# Shaping a Minibinder Against a Sel1 Repeat Protein

A tryptophan, with an arginine and a lysine nearby, marked one end of the binding site on the target, a Sel1 repeat family protein. From this aromatic and basic patch, the site ran across leucine and methionine side chains to a second tryptophan.

The target sequence, possibly one domain of the full protein, was: MDYVLRRREPEASNTSDAAVADNPRQTAQWLLACAAQGELEAQALLGQILLDGHGIQRDPALARRWFSIAAARGHSMAINMLGRCHEHGWGGATDLPAALNCYQSAAAKGLDWAMYNQANLLATGRAGVVDLAQAFCLYQQAAELGHAKSMNLLGRFYEEGTVVLADPQTALEWFRRSAEGGDFRGQFSYAGRLLEQGDLTGAISWFNTALATGNLNFLRSASRTLQGLNHPELYDISQRYAQRTAELESSV

The starting minibinder had 65 residues: MDDDDIEKYKKYIKSLEKLLAYLEEKQKNGDSSDSDEEMIELLRKLIKLKKSPEGFRRFRKIFNS

The predicted pose of the binder on its target:
Amino acid sequence: MDYVLRRREPEASNTSDAAVADNPRQTAQWLLACAAQGELEAQALLGQILLDGHGIQRDPALARRWFSIAAARGHSMAINMLGRCHEHGWGGATDLPAALNCYQSAAAKGLDWAMYNQANLLATGRAGVVDLAQAFCLYQQAAELGHAKSMNLLGRFYEEGTVVLADPQTALEWFRRSAEGGDFRGQFSYAGRLLEQGDLTGAISWFNTALATGNLNFLRSASRTLQGLNHPELYDISQRYAQRTAELESSV
Amino acid sequence: MDDDDIEKYKKYIKSLEKLLAYLEEKQKNGDSSDSDEEMIELLRKLIKLKKSPEGFRRFRKIFNS
């Protein structure tokens, strides 16, 4: 089967032997060929590039179909991505109960991202049910598998005493692990705890690390938090957060 | 596995590495979504597996069947 790219590529694109250069169309062609030959991972990745329009015409409906093909074969990340399609209405209607079912299925296969996604729906009640105890257990399972975002959320449960007795020392350890695992929200949380302990140098180091990869929603909130502290020795990092936030807002 | 199969496999791995670099650059620019992070993790694990002897054997089965 030959899924020709849906849009016509420029004629100059046939210069294939600068092959070390980034060429998204060539990546899409390889993934199409491999997916058509039944390569399971290629079927899941083809769904991703169709969502993005990376080297191929953006087509969320077709992306959802390829995720469904891989999911039917038991591919846990494809099941999770089908859940994302249901949650956000990519390539179809939003269906939060179906999203929850997909995440539960992928989580049962041991996928840490699906445990995190299932827990988020249970904690917020967006799919029609609130279950903080189950959300806590899922965040804990994902965190023990190394999922950095779940470590940060688990730390918040211990900090606030939500469904468990408050335990600031356990919270601190989970925030540290989240930070070291690369979660920018965990890095910001951990930096805040270091600041409370008087470790200004450590706090600024982690605030800078979080700044480097933080998305716009995080940066808006983090910038307001830093400004609200009115801490003289955080002025420079607070200004960098505000500047980065403004940069990302102007590109949107 | 003949030389043509080895070269196809190397090009496939290289394409996966380019896709990973694209998603990582989106993340650095603050332009990534949660789904991009999920796929970055999948790609890292997949590339590691594909560079193993098991990865070569599985690739050959796909194109020889």

All structures and changes in binding described here were predicted by computation, and none was observed experimentally.

In the starting model, binder helix 2 stretched from the target's W113 and R84 past its L45, while helices 1 and 3 lay near the target's W30 and C34. Each step mutated the best design so far, called the parent, and was compared with it.

## Helix 2 and the basic patch

Step 1 combined L16Q and M39L. Binder L16, in helix 1, only grazed target L31 and L45, whereas M39, in helix 2, rested against target Q48, F67 and M81. The variant underperformed the parent in silico and was discarded. No reliable bound arrangement emerged, so either the new polarity at position 16 or the branching at 39 could have been responsible.

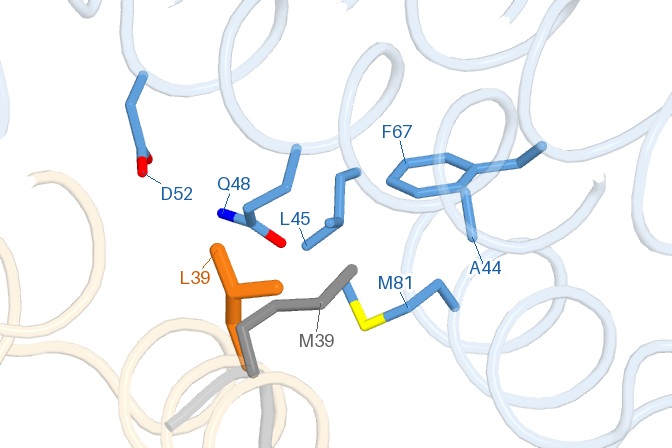
M39L is shown with the old side chain in gray, the new one in orange, and target residues including Q48, F67 and M81 in blue. Only one of the repeated predictions is pictured each time, with dashes for its possible hydrogen bonds; the text counts only contacts that most of the models share.

Step 2 made the single mutation D34E, lengthening a helix 2 aspartate that formed a salt bridge with target R84. This design outperformed the parent in silico and replaced it. The glutamate kept the bridge, packed against target W113, Y116 and K149, and hydrogen-bonded to Y116. Its extra methylene probably let the same charge reach further into the patch.

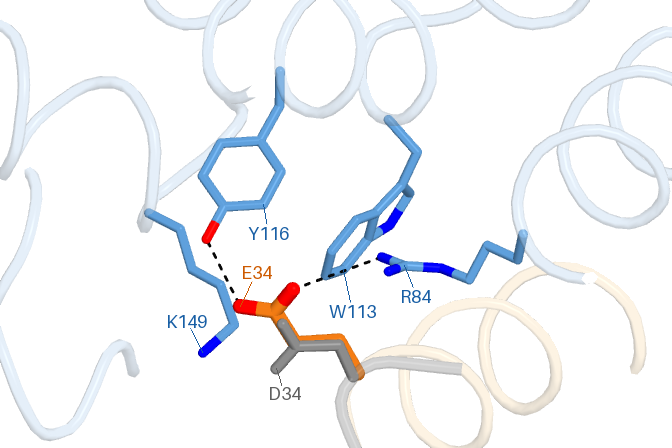
D34E appears beside target R84, W113, Y116 and K149.

In step 3, E38R was paired with M39A. Binder E38 lay against target M77 and W113, hydrogen-bonded to N80 and N117, and formed a salt bridge with R84; binder M39 touched target Q48. In silico, the pair underperformed by a wide margin and was dropped. The binder could not be placed with confidence. Repulsion between the new arginine and target R84 was a plausible cause, although the two mutations were not separated.

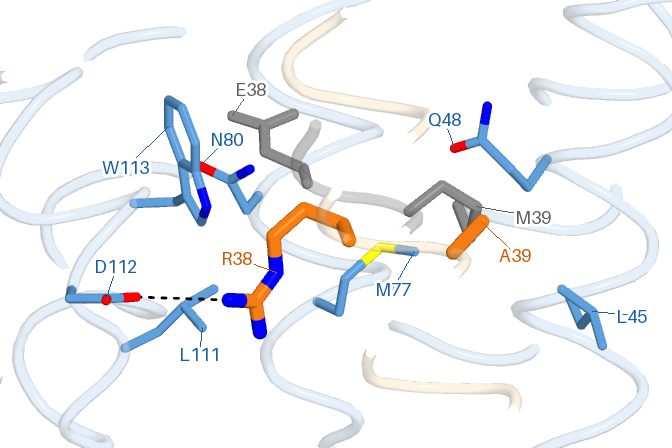
E38R and M39A are drawn with target residues including Q48, M77, N80 and W113.

Step 4 introduced two tyrosines, G30Y and M39Y. The binder's loop residue G30 brushed target G214, N215, L216, R244 and L248, and its M39 leaned on target Q48. The result greatly underperformed in silico, leaving the parent in place. There was no dependable complex to inspect, but either ring might have crowded the interface, and losing glycine might have strained the loop.

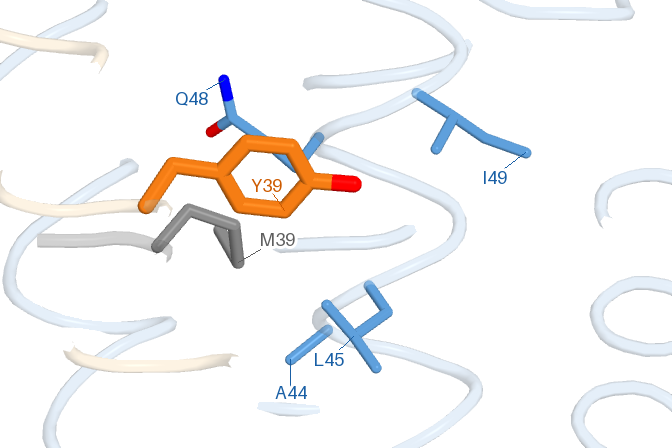
M39Y is shown near target A44, L45, Q48 and I49.

## The central surface and its borders

Step 5 brought together Q27K and L42M. Binder Q27, in helix 1, made only glancing contact with target T213, while L42, in helix 2, sat against target L45 and H75. The double mutant outperformed the parent in silico, and both mutations were carried forward. Binder K27 remained peripheral, but M42 now met target A44, L45 and M77. Flexible methionine may have fitted this nonpolar surface better, though a contribution from the lysine could not be excluded.

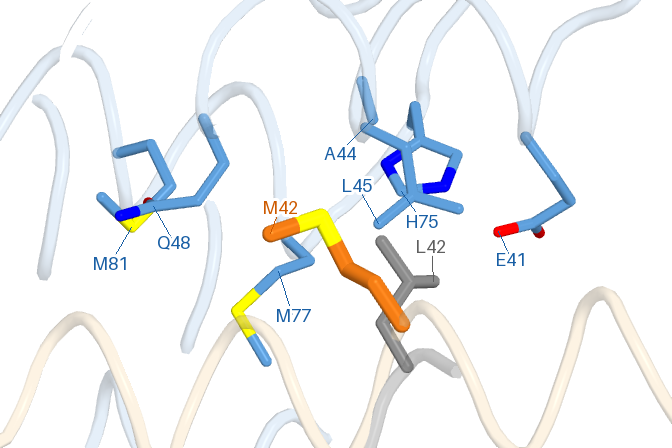
L42M is seen among target A44, L45, H75 and M77.

Step 6 altered helix 1 with K11Q and L19Y, where the old side chains touched target W30 and H54, respectively. The variant roughly matched the parent in silico and was not adopted. Binder Q11 contacted target L5 instead of W30, and Y19 reached target I49 and H54 while hydrogen-bonding to D52. These new contacts either added little or were offset by losses.

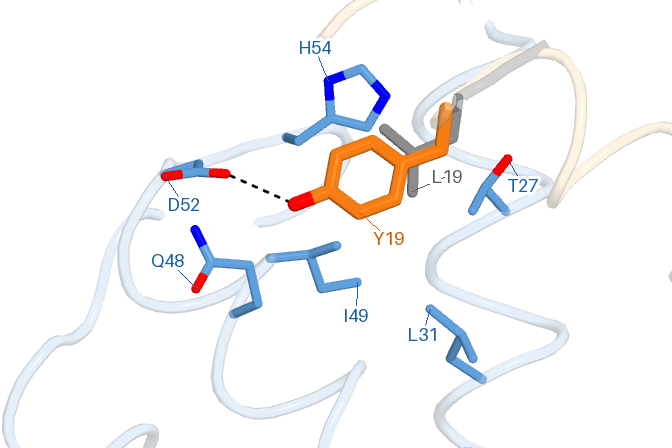
L19Y is pictured with target I49, D52 and H54.

Step 7 tested E38Y with K50Q. Both old residues formed salt bridges, binder E38 with target R84 and binder K50 with target E39. E38 also touched target M77, M81 and W113 and hydrogen-bonded to N80 and N117. In silico, the new design outperformed the parent and succeeded it. Binder Y38 packed among target M77, M81, R84 and W113 and kept a hydrogen bond to N117, while Q50 hydrogen-bonded to target E39. A broad ring with a polar tip plausibly suited this mixed pocket, but the gain belonged to the pair.

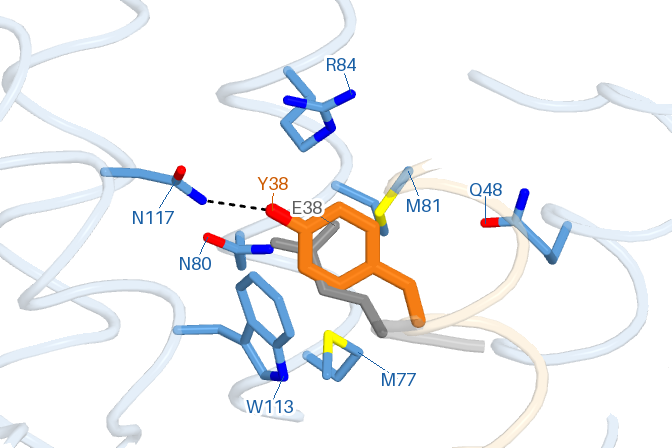
E38Y is surrounded by target M77, M81, R84, W113 and N117.

The mutations in step 8 were Y12F and M42A. Binder Y12 rested on target W30, and M42 contacted target A44, L45, Q48, M77 and M81. This combination underperformed heavily in silico and was set aside. The binder shifted on the target: its F12 touched target W30, L31 and C34, but its A42 reached only L45. Lost central packing seemed the likelier cause, although removal of the tyrosine hydroxyl was not tested alone.

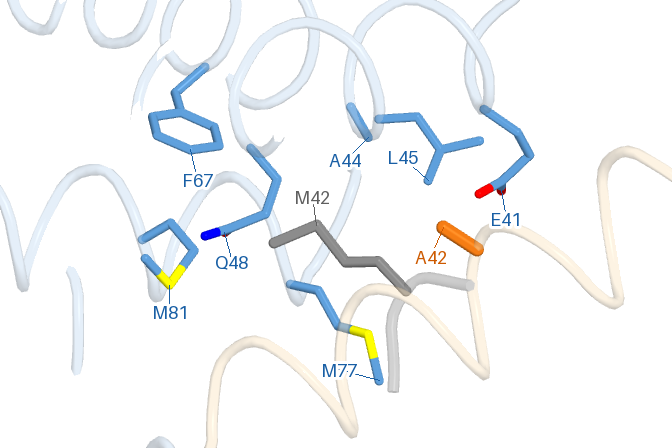
M42A is shown facing target A44, L45, Q48, M77 and M81.

Step 9 combined E34Y and M39I. Binder E34 held a salt bridge to target R84 and a hydrogen bond to Y116, while M39 lay against target Q48, I49 and D52. The parent far outperformed this variant in silico and was retained. No trustworthy binding geometry was found. Removing the acid beside target R84 could have been costly, as could placing a rigid, β-branched residue at binder position 39.

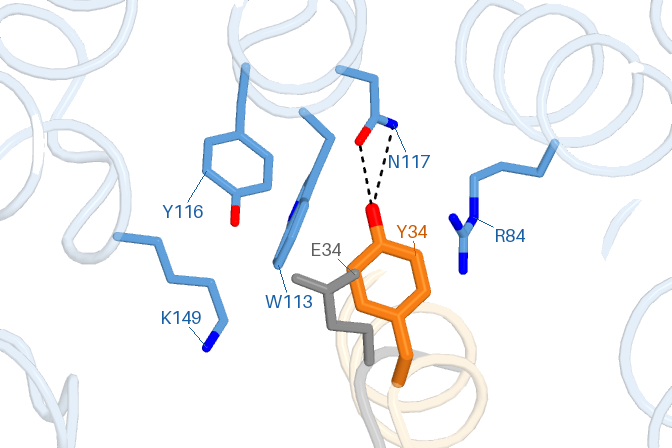
E34Y appears with target R84, W113, Y116 and K149.

## Helix 1 and the middle of helix 2

Step 10 applied L19Y alone, at a binder leucine that touched target H54. It underperformed in silico and was not kept. The tyrosine added contact with target I49 but made no hydrogen bond to D52 this time. Elsewhere, binder M39 exchanged target D52 for L45, and M42 lost target M81, suggesting that the larger ring nudged helix 2.

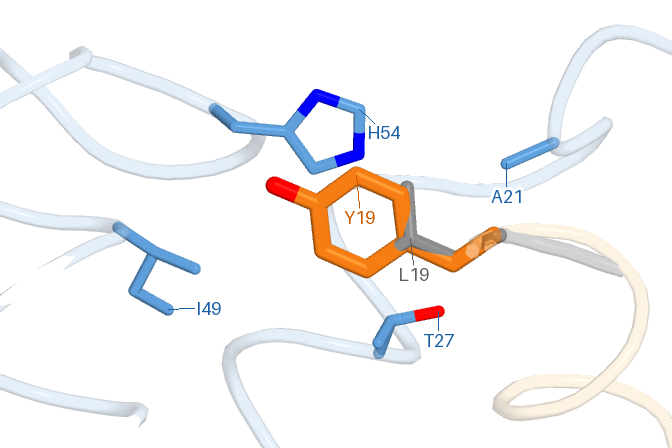
L19Y is drawn beside target A21, T27, I49 and H54.

Step 11 joined Y9W to M39A. Binder Y9 had no persistent target contact, whereas M39 met target Q48, I49 and D52. The pair outperformed the parent in silico and became the new one. Binder W9 also made no lasting contact, and A39 only skimmed target L45 and Q48. Yet binder Y12, L16 and L23 gained packing against target C34, L31 and H54, respectively. The smaller residue at 39 may have let helix 1 settle closer, though the tryptophan could have acted indirectly. The result also pointed to E38R as the likelier liability in step 3.

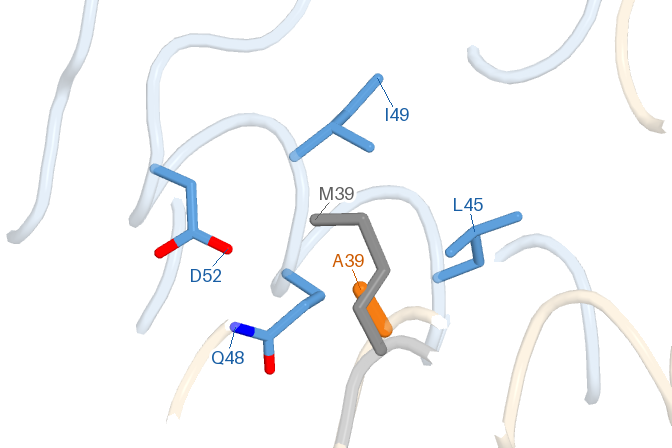
M39A is shown opposite target L45, Q48, I49 and D52.

In step 12, the binder received S15H and E41D. Its S15 touched target T27, and its E41 rested on target M77 and hydrogen-bonded to W113, close to the like-charged D112. The variant underperformed in silico, so the parent stood. Binder H15 spread over target N23, Q26 and T27, while D41 kept M77 but lost the bond to W113. A salt bridge from binder K45 to target E41 also disappeared. The shorter acid may have lacked reach, or the histidine may have been too bulky.

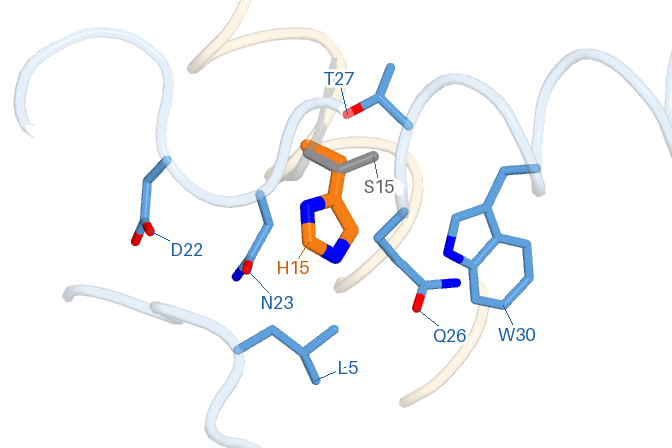
S15H is pictured near target N23, Q26, T27 and W30.

Step 13 examined A39V, at the binder alanine that lightly touched target L45 and Q48. In silico it underperformed sharply, and alanine stayed. Valine packed against target Q48, but binder L16 and L23 lost their contacts with target L31 and H54. Branching near the backbone probably held the surfaces apart. That reading fitted the setbacks in variants carrying leucine, isoleucine or tyrosine here, whereas unbranched methionine could presumably bend aside.

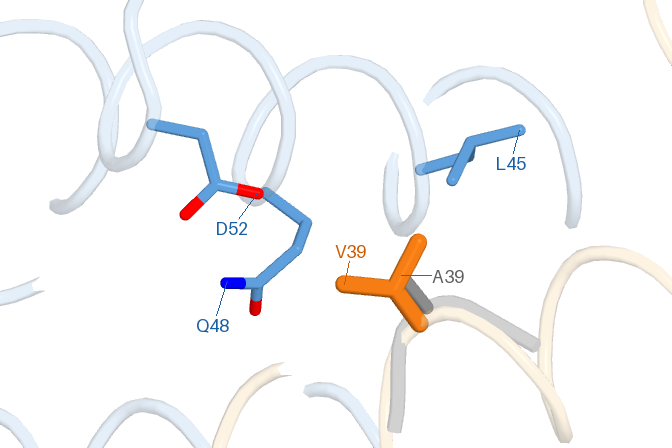
A39V appears next to target L45, Q48 and D52.

Step 14, S15G, removed a binder side chain that lay against target T27. The glycine variant outperformed the parent in silico and took its place. G15 itself scarcely reached T27, but binder Y12, L16 and L19 gained contacts with target L31, T27 and Y3, respectively, as some other packing was lost. Glycine usually destabilizes a helix, so the benefit may have come from room for helix 1 to reseat, which histidine would not have offered.

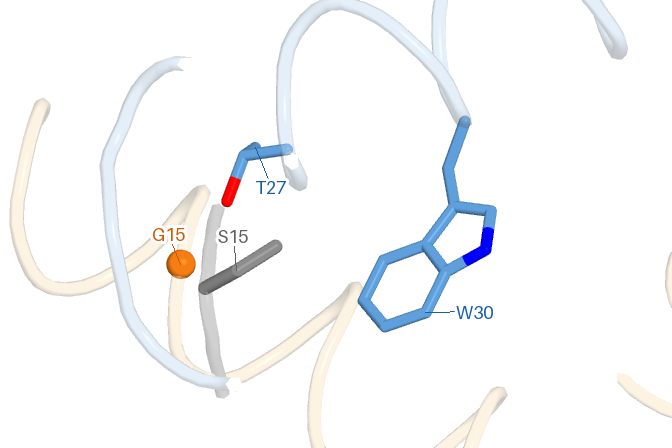
S15G is shown with target T27 and W30.

Step 15 made M42W, where the binder's methionine nestled among target A44, L45, Q48 and M77. The mutant underperformed by a large margin in silico and was rejected. The tryptophan contacted target E41 and H75 instead, the binder moved, and helix 1 lost contacts with target W30, L31 and T27 while gaining others. Together with the leucine and alanine variants, this suggested a pocket suited to a flexible side chain of moderate size.

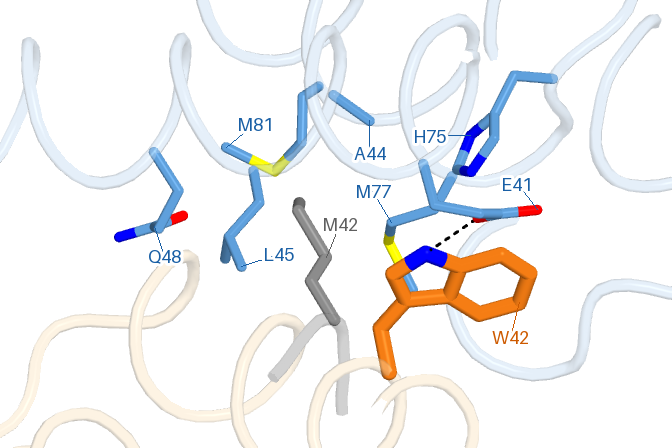
M42W is drawn among target E41, L45, H75 and M77.

Step 16 introduced S35N at a binder serine that hydrogen-bonded to target Q48 and D52. It performed about as well as the parent in silico, and serine was retained. Asparagine bonded to target D52 and R84 and touched W90, while helix 1 lost packing against target M1 and Y3. One set of interactions had apparently been traded for another of similar value.

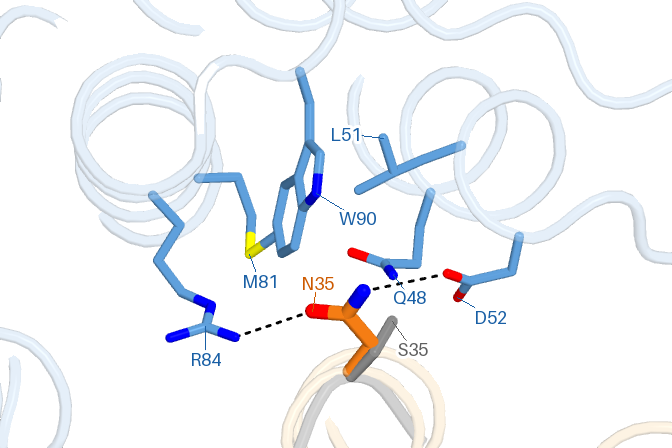
S35N is seen beside target Q48, D52, R84 and W90.

## The whole interface

The best design came from step 14 and carried Y9W, S15G, Q27K, D34E, E38Y, M39A, L42M and K50Q. It far outperformed the starting design in silico, with a confidently predicted interface.

Its sequence was: MDDDDIEKWKKYIKGLEKLLAYLEEKKKNGDSSESDEYAIEMLRKLIKLQKSPEGFRRFRKIFNS

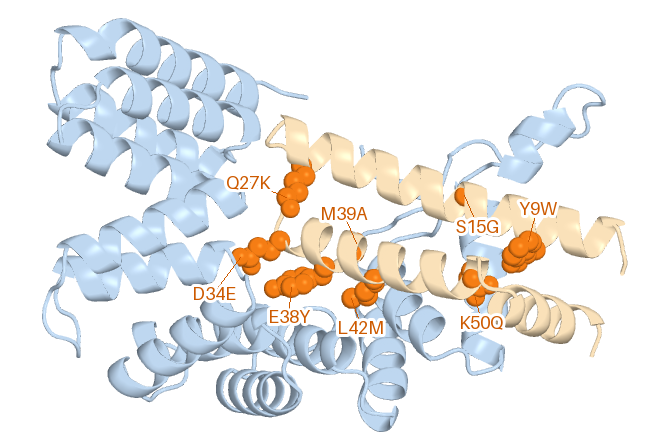
The final complex is shown with the target in pale blue, the binder in pale orange, and side chains that differ from the start as orange spheres.

The predictions favored an interface carried by binder helix 2. Glutamate at position 34 reached target R84 and Y116, tyrosine at 38 lay between target M81 and W113, and methionine at 42 covered target L45 and M77, although the last two arrived alongside other mutations. Binder L43 and L46 extended the packing on target L45, while binder Y12, I62 and F63 covered the region around target W30 and C34.

Small residues were favored at binder positions 15 and 39, probably because they let the helices sit closely. The models argued against branched or aromatic side chains at 39, tryptophan at 42 and tyrosine at 19. Less directly, they disfavored alanine at 42, a positive charge at 38 and loss of the acid at 34. Added contacts at one residue did not ensure better predicted binding when the rest of the interface had to move.